# Side-chain replacements in a minibinder for VapC9

The starting design was a 67-residue minibinder whose two helices, joined by a loop, lay against the archaeal VapC9 PIN-like domain-containing protein. Every structure and every effect on binding described here was computed, and none was measured in an experiment.

Target sequence: MNVVLDANALMMPFEYRLNLDLEIKRVLGNVNILVPSCILGELERLSRKRWEAKAALQLAKKYEMIEVEKLGDNGVLEAAKKLNAYVVTNDRAFARILKKEGIKVISMKQNHLVIEND

Starting binder sequence: MSEEEKKRLEEAAMNLQAVMDTLKIAATILKQAIEEGDDDIEETIKIFNKLLSIANTFFQEVIRLLQ

This is the structural model for those sequences.
Amino acid sequence: MNVVLDANALMMPFEYRLNLDLEIKRVLGNVNILVPSCILGELERLSRKRWEAKAALQLAKKYEMIEVEKLGDNGVLEAAKKLNAYVVTNDRAFARILKKEGIKVISMKQNHLVIEND
Amino acid sequence: MSEEEKKRLEEAAMNLQAVMDTLKIAATILKQAIEEGDDDIEETIKIFNKLLSIANTFFQEVIRLLQ
Repeated sequence: MNVVLDANALMMPFEYRLNLDLEIKRVLGNVNILVPSCILGELERLSRKRWEAKAALQLAKKYEMIEVEKLGDNGVLEAAKKLNAYVVTNDRAFARILKKEGIKVISMKQNHLVIEND
Repeated sequence: MSEEEKKRLEEAAMNLQAVMDTLKIAATILKQAIEEGDDDIEETIKIFNKLLSIANTFFQEVIRLLQ
């Protein structure tokens, strides 16, 4: 079972009282956590201006990268389809797109991760 | 100690370890900011202090469960 992180998910441990690894394990058990290559590029650009992006980029070194051809949200969607993965995101518009594509979504509520129903 | 109490203690310790790992990242960024002369040092310290407060919360939970 696989989980894909977007940029905002990688910033969560630095913005919220949340243990990302423990929360993913709590909701899904033992899984592979991956970061799409497009997200690493996004974090590199954001890190010039945002502390949280610098921190997220350092945290991302902990996880396996998956190479994708597409950028942004489309790159995350590409990764999720390739891996048959859950996606961790708090972007409500993107979450709706993911659900329409049959991709399972995990979001944060009250400093905990939850699996979203359709 | 019961298995339930042991499990809660282990989870509290894992939470503390995770926030300590997060603090290590924050310290690395602070060190880089000092070496490079970045102007976001004050923001880094603010975030560091927030993480330190969270770490203390988890540490106090560990102490409480050992009592």

Along binder helix 1, Met14 rested on target Leu22, Asn15 and Ala18 met target Asn19, and Thr22 touched target Phe14. Binder Ile25 and Ile29 covered a patch formed by target Phe14, Trp51, Lys54, Ala55, Gln58 and Leu59. In the binder's loop, Asp38 and Asp40 formed salt bridges with target Lys54. Helix 2 brought binder Glu43, Thr44 and Ile47 against target Trp51, and binder Phe58 against target Arg17.

Each variant was made from, and compared with, the parent sequence, meaning the best design up to that point. All replacements were in the binder.

## 1. A26L and L51Y

A26L in helix 1 and L51Y in helix 2 together reduced predicted binding. Binder Ala26 had sat against target Trp51, while binder Leu51 only grazed target Pro13 and Phe14. Both replacements added bulk and may have crowded the interface, but the variant could not be placed reliably. The starting design remained the parent sequence.

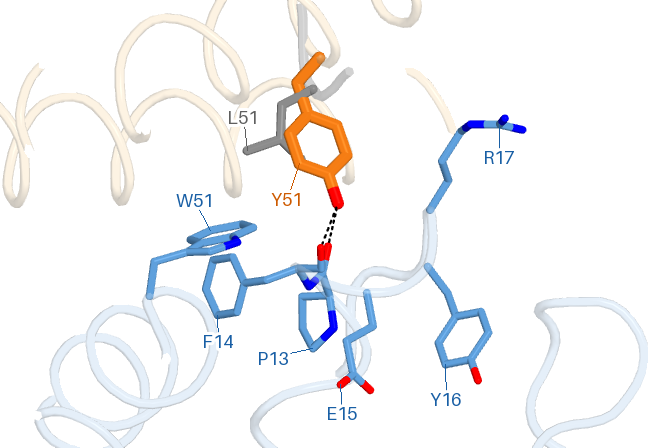
L51Y near target Pro13, Phe14 and Glu15, with the old side chain gray, the new one orange and target residues blue. Dashes in these pictures mark polar contacts in a single prediction; the text follows the consensus of the predictions, so the two can differ.

## 2. E43D and F58Y

With E43D and F58Y, both in helix 2, predicted binding was essentially unchanged. Binder Glu43 had lain on target Trp51, near the like-charged target Glu52, and binder Phe58 on target Arg17. The replacements preserved an acid and an aromatic ring, which may explain the similar result, although the new contacts were uncertain. Neither was kept.

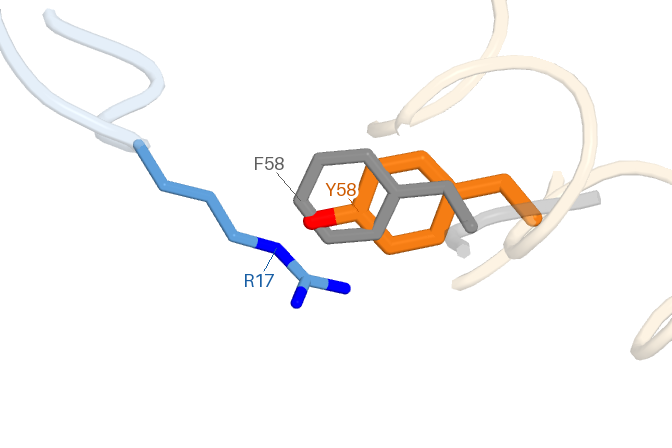
F58Y beside target Arg17.

## 3. I29F and D40K

Predicted binding was reduced by I29F in helix 1 combined with D40K in the loop. Binder Ile29 had fitted among target Trp51, Lys54 and Ala55, and binder Asp40 had paired with that lysine. Either the larger ring or the charge reversal could have been responsible, and no dependable structure emerged. The pair was dropped.

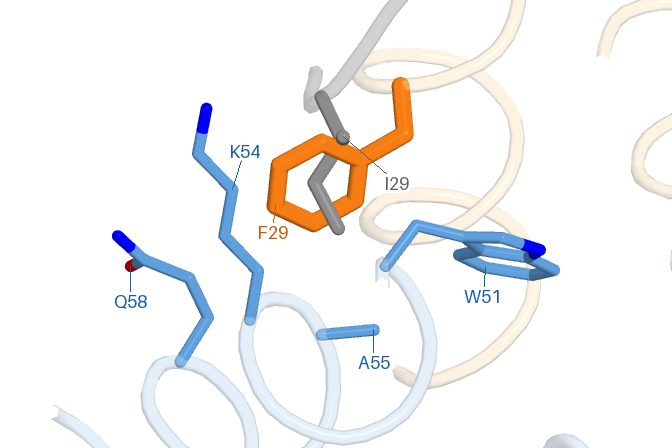
I29F among target Trp51, Lys54, Ala55 and Gln58.

## 4. I29Y and T44L

The variant carrying I29Y and T44L showed reduced predicted binding and was set aside. Binder Thr44, in helix 2, had touched and hydrogen-bonded to target Trp51. A leucine side chain cannot make that bond, and tyrosine may have been too large for the niche of binder Ile29. With the pose unresolved, both reasons remained conjectures.

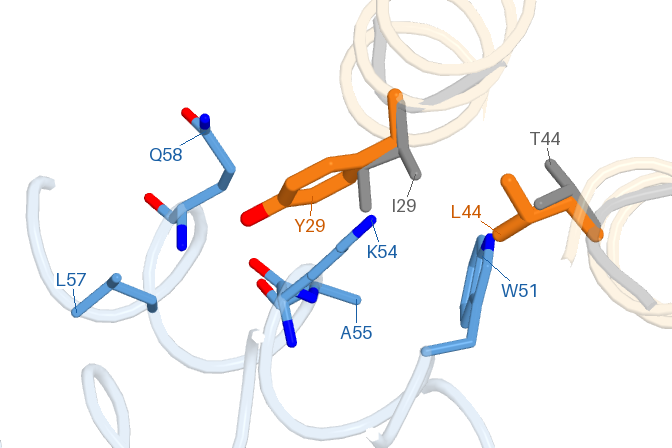
I29Y and T44L laid onto the parent's pose, near target Trp51, Lys54 and Ala55.

## 5. A26R and I54F

Combining A26R with I54F reduced predicted binding, so the parent sequence stood. Arginine put a long, charged chain where binder Ala26 had offered just a methyl group to target Trp51. Binder Ile54, in helix 2, had hardly reached target Arg17. The variant had no trustworthy pose, but limited room at position 26 would fit both this result and variant 1.

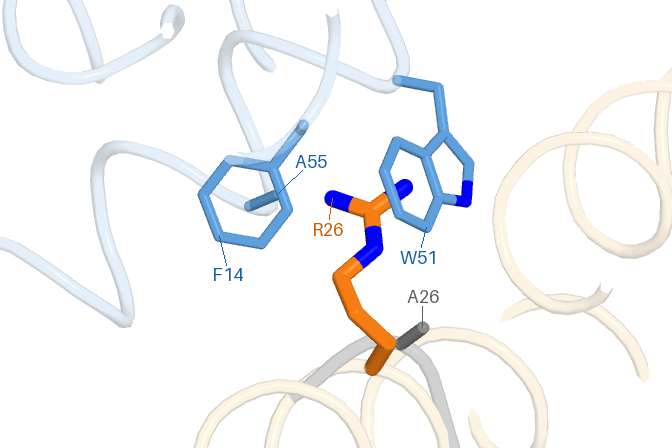
A26R superimposed on the parent's pose, with target Phe14, Trp51 and Ala55.

## 6. I29W and T44A

When I29W was paired with T44A, predicted binding was reduced, and neither was retained. Alanine removed the hydroxyl that binder Thr44 had presented to target Trp51, while tryptophan greatly enlarged binder position 29. The new arrangement was uncertain. Every aromatic tried at 29 had accompanied a loss, suggesting a preference for a compact side chain, though none was tested alone.

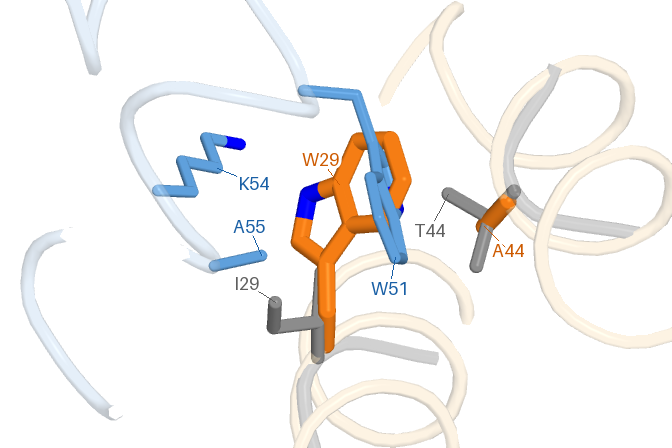
I29W and T44A overlaid on the parent's pose, beside target Trp51, Lys54 and Ala55.

## 7. D40K

On its own, D40K improved predicted binding. This loop position gave up its salt bridge to target Lys54, and the new lysine merely brushed target Lys49, so local contacts did not explain the gain. It may have arisen elsewhere: binder Glu11 now met target Leu22, binder Thr22 reached target Pro13, and binder Glu61 formed a salt bridge with target Arg17.

D40K entered the parent sequence. Its effect here also pointed to I29F as the harmful replacement in variant 3.

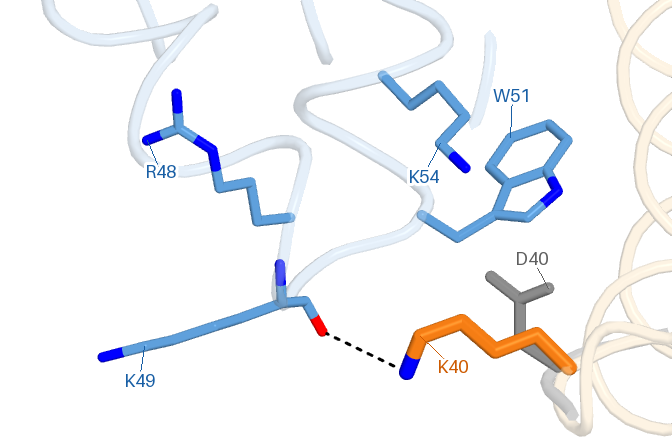
D40K with target Arg48, Lys49, Trp51 and Lys54.

## 8. M14V and I54T

M14V in helix 1 and I54T in helix 2 greatly reduced predicted binding and were discarded. In the parent, the backbone of binder Met14 hydrogen-bonded to target Asn19, and binder Ile54 leaned on target Arg17. Valine favors helices less than methionine, and threonine offers less nonpolar surface than isoleucine. Either could have mattered, but the complex was too uncertain to tell.

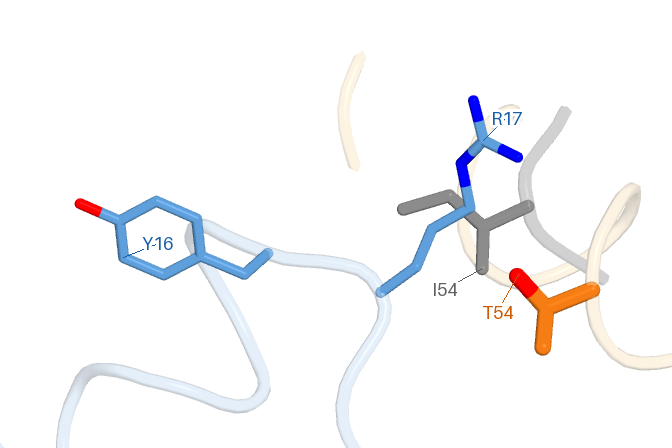
I54T next to target Tyr16 and Arg17.

## 9. T22D and L51H

Predicted binding was improved by T22D in helix 1 together with L51H in helix 2. Binder Thr22 had lain against target Pro13 and Phe14, whereas the aspartate hydrogen-bonded to target Asn19. Binder His51 kept the leucine's contact with target Phe14, and also touched target Pro13 and hydrogen-bonded to its backbone. Histidine may suit this target loop because it combines a flat ring with polar nitrogens.

The pose shifted as well. Binder Asn15 left target Asn19 for target Leu22 and Lys25, binder Ala18 now engaged target Asn19 through its backbone, and binder Glu11 lost target Leu22. Both replacements were carried forward, their separate contributions unknown.

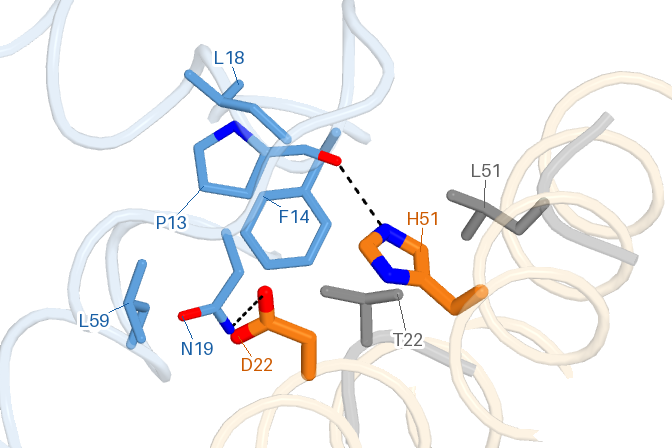
T22D and L51H with target Pro13, Phe14, Leu18 and Asn19.

## 10. A18V and E43R

A18V with E43R sharply reduced predicted binding. Binder Ala18, in helix 1, had sat against target Leu22 with its backbone bonded to target Asn19, a close approach that a branched valine might obstruct. Binder Glu43 had only skimmed target Trp51. Without a credible pose, the effect of reversing its charge could not be traced, and both replacements were rejected.

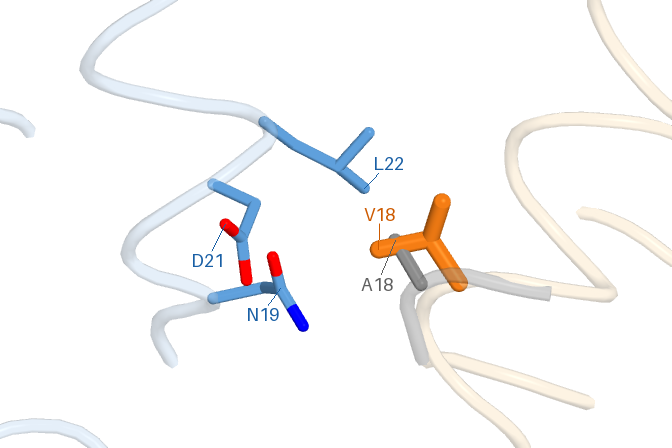
A18V near target Asn19, Asp21 and Leu22.

## 11. T44I and F58Q

The helix 2 replacements T44I and F58Q greatly improved predicted binding, and both joined the parent sequence. Each position kept its partner: target Trp51 for binder 44, and target Leu22 for binder 58. Isoleucine retains threonine's branched shape while offering more nonpolar surface, which plausibly suited the indole ring. The leucine and alanine tried earlier lack that shape, though all these variants carried a second replacement.

Elsewhere, binder Glu43 gained a hydrogen bond to target Trp51, while binder Ala33 and Asp38 lost touch with that ring. Binder Val19 took up contact with target Leu22 as binder Ala18 moved to target Asp21.

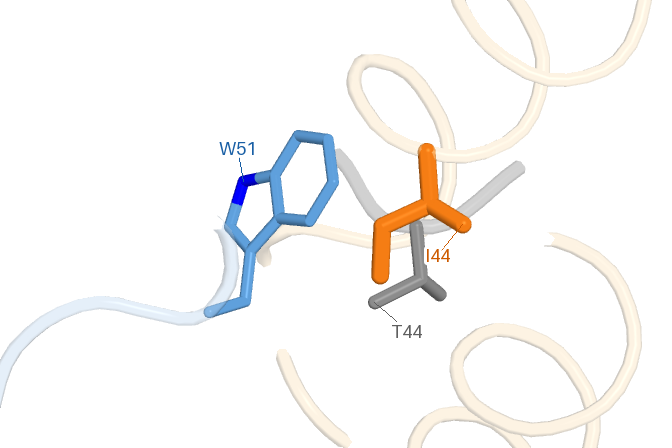
T44I beside target Trp51.

## 12. D21E and I47T

After D21E in helix 1 and I47T in helix 2, predicted binding was reduced. Binder Glu21 preserved the aspartate's salt bridge to target Lys62 but approached the like-charged target Asp21. Binder Thr47 still touched target Phe14 and Trp51 and bonded to the Phe14 backbone, but lost contact with target Glu15.

Repulsion or lost nonpolar surface may have outweighed the new polar contacts, which included binder Glu11 with target Lys25 and binder Lys50 with the backbone of target Glu15. The parent sequence stayed as it was.

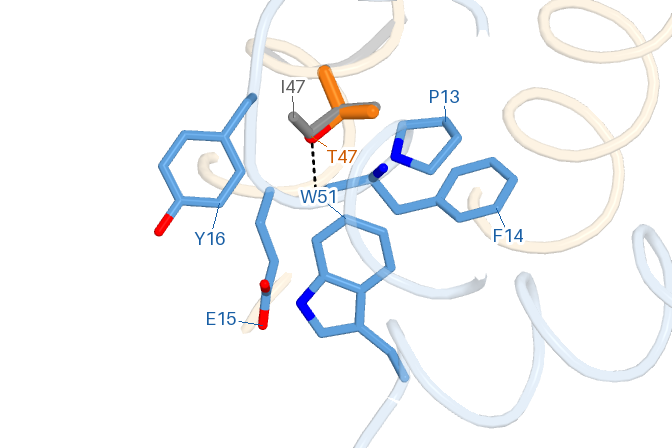
I47T among target Phe14, Glu15 and Trp51.

## 13. D21Q and E43F

Predicted binding was much reduced with D21Q and E43F, and neither was adopted. Neutral glutamine could not reproduce the salt bridge from binder Asp21 to target Lys62, nor phenylalanine the hydrogen bond from binder Glu43 to target Trp51. Those losses were a plausible cause, although the variant's position on the target was undetermined.

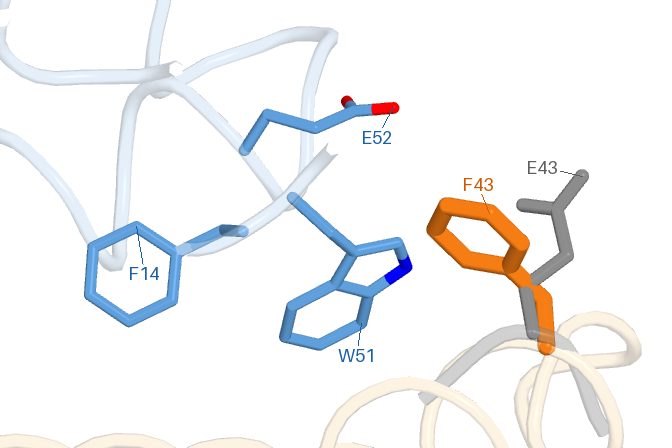
E43F with target Phe14, Trp51 and Glu52.

## 14. I25A and E43A

Shortening two side chains through I25A and E43A greatly reduced predicted binding. Binder Ile25 had spanned target Phe14, Ala55, Gln58 and Leu59, of which alanine reached only Phe14. Binder Ala43 lost the hydrogen bond to target Trp51 and scarcely met the ring. Binder Ile54 also parted from target Leu18. New contacts, such as binder Thr28 with target Gln58, apparently could not compensate, and the variant was dropped.

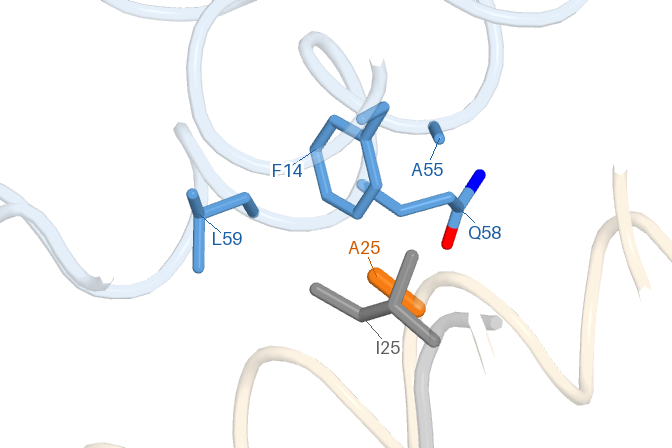
I25A facing target Phe14, Ala55, Gln58 and Leu59.

## 15. K24D

K24D, in helix 1, left predicted binding effectively unchanged and was not kept. Neither lysine nor aspartate made a lasting contact with the target, which probably explains why even a charge reversal was tolerated.

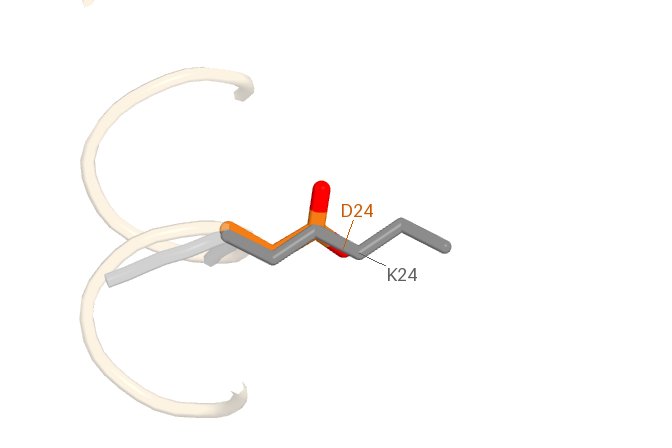
K24D, with no target residue near enough to be drawn.

## 16. V19A and S53E

With V19A in helix 1 and S53E in helix 2, predicted binding was improved. Binder Val19 had rested on target Asn19 and Leu22, while alanine only grazed Asn19. Binder Ser53 had hydrogen-bonded to target Arg17, which the glutamate touched just lightly. These thinner contacts did not explain the gain, although both new residues generally favor helices more than those they replaced. Both passed into the parent sequence.

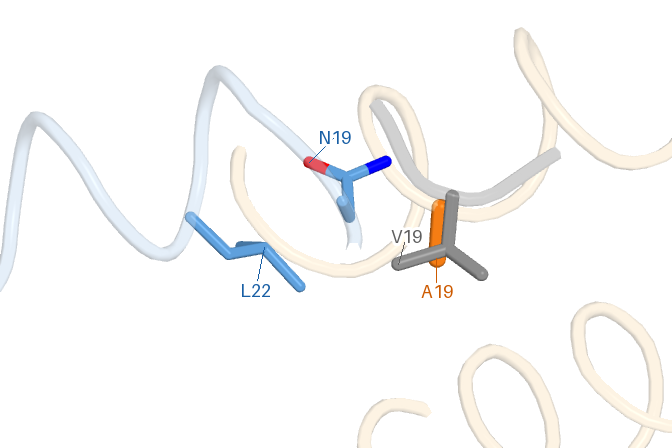
V19A near target Asn19 and Leu22.

## 17. A18S and K50G

Predicted binding was about the same after A18S and K50G. Binder Ser18 kept the alanine's contacts and added hydrogen bonds to target Asn19 and Asp21. In helix 2, glycine gave up most of the contact between binder Lys50 and target Arg17. A gain and a loss may have cancelled, or both may have been minor. Neither replacement was retained.

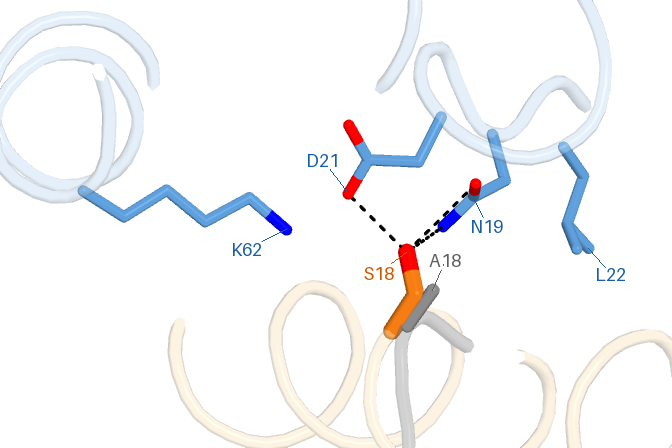
A18S with target Asn19, Asp21, Leu22 and Lys62.

## 18. A18S and I41V

Pairing A18S with I41V left predicted binding roughly unchanged. This time binder Ser18 merely reproduced the alanine's contacts with target Asn19 and Asp21, so its extra hydrogen bonds appeared unreliable. Binder position 41, in helix 2, had no persistent target partner before or after. Binder Asp21 drew near target Asp21, and binder Glu43 lost its hydrogen bond to target Trp51, without evident net cost. The parent sequence was kept.

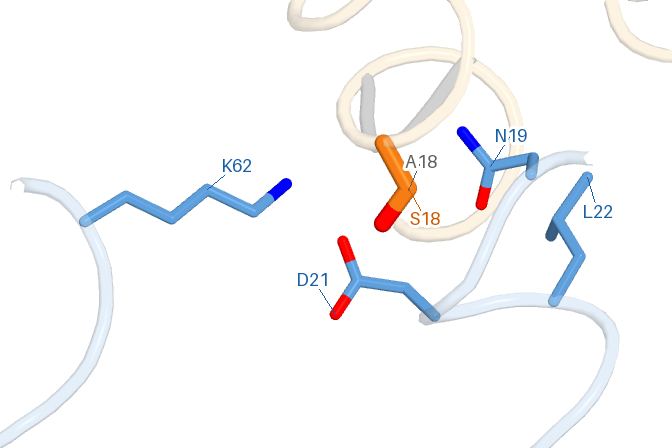
A18S beside target Asn19, Asp21 and Leu22.

## 19. K40L and E43D

K40L and E43D together reduced predicted binding and were not carried forward. In the binder's loop, leucine lay against target Trp51 as Lys40 had by this stage. The shorter binder Asp43 lost the hydrogen bond and most of the contact with that ring, making it the likelier cause. E43D had been tolerated alongside F58Y in variant 2, but in a parent that lacked this bond.

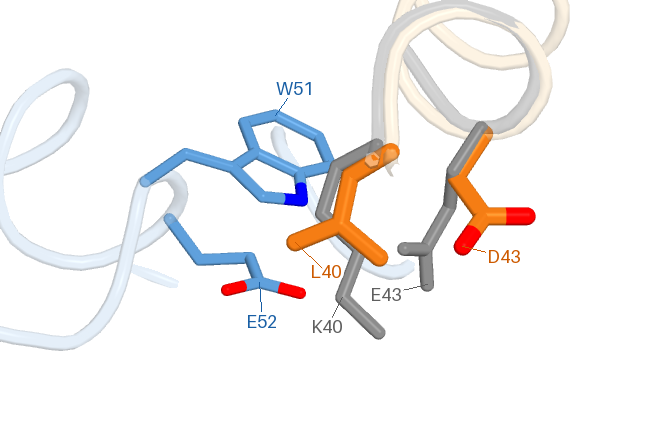
E43D and K40L near target Trp51 and Glu52.

## The resulting design and the target's preferences

The best design was variant 16, which carried V19A, T22D, D40K, T44I, L51H, S53E and F58Q. Its predicted binding was greatly improved over the start, and its interface was modelled with confidence.

Final binder sequence: MSEEEKKRLEEAAMNLQAAMDDLKIAATILKQAIEEGDDKIEEIIKIFNKHLEIANTQFQEVIRLLQ

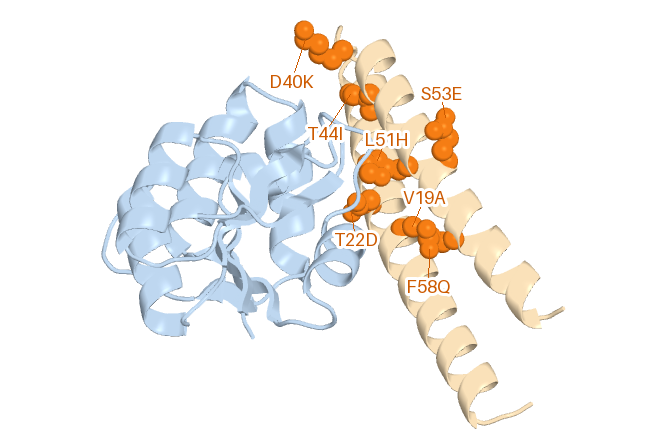
The whole final complex, with the target pale blue, the binder pale orange and side chains that differ from the start as orange spheres.

The predictions favored a branched, nonpolar core over target Phe14 and Trp51, supplied by binder Ile25, Ile29, Ile44 and Ile47. Long side chains at binder 40 and 43 also flanked the tryptophan, with glutamate at 43 able to hydrogen-bond to it. Binder Lys50 and Ile54 lay along target Arg17, and binder Gln58 against target Leu22.

Around that core, the favored design had matched polar groups: binder His51 for the backbone of target Pro13, binder Asp22 for target Asn19, binder Asn15 for target Lys25, and the binder acids Asp21 and Glu36 for target Lys62 and Lys54, respectively. A small residue, alanine or serine, suited binder position 18.

The predictions argued against aromatics at binder 29, added bulk at 26, valine at 14 or 18, smaller side chains at 25, 47 or 54, and replacement of the acids at 21 and 43 in the later interface. Each of these cautions came from paired replacements, so the blame on any single position remained an inference.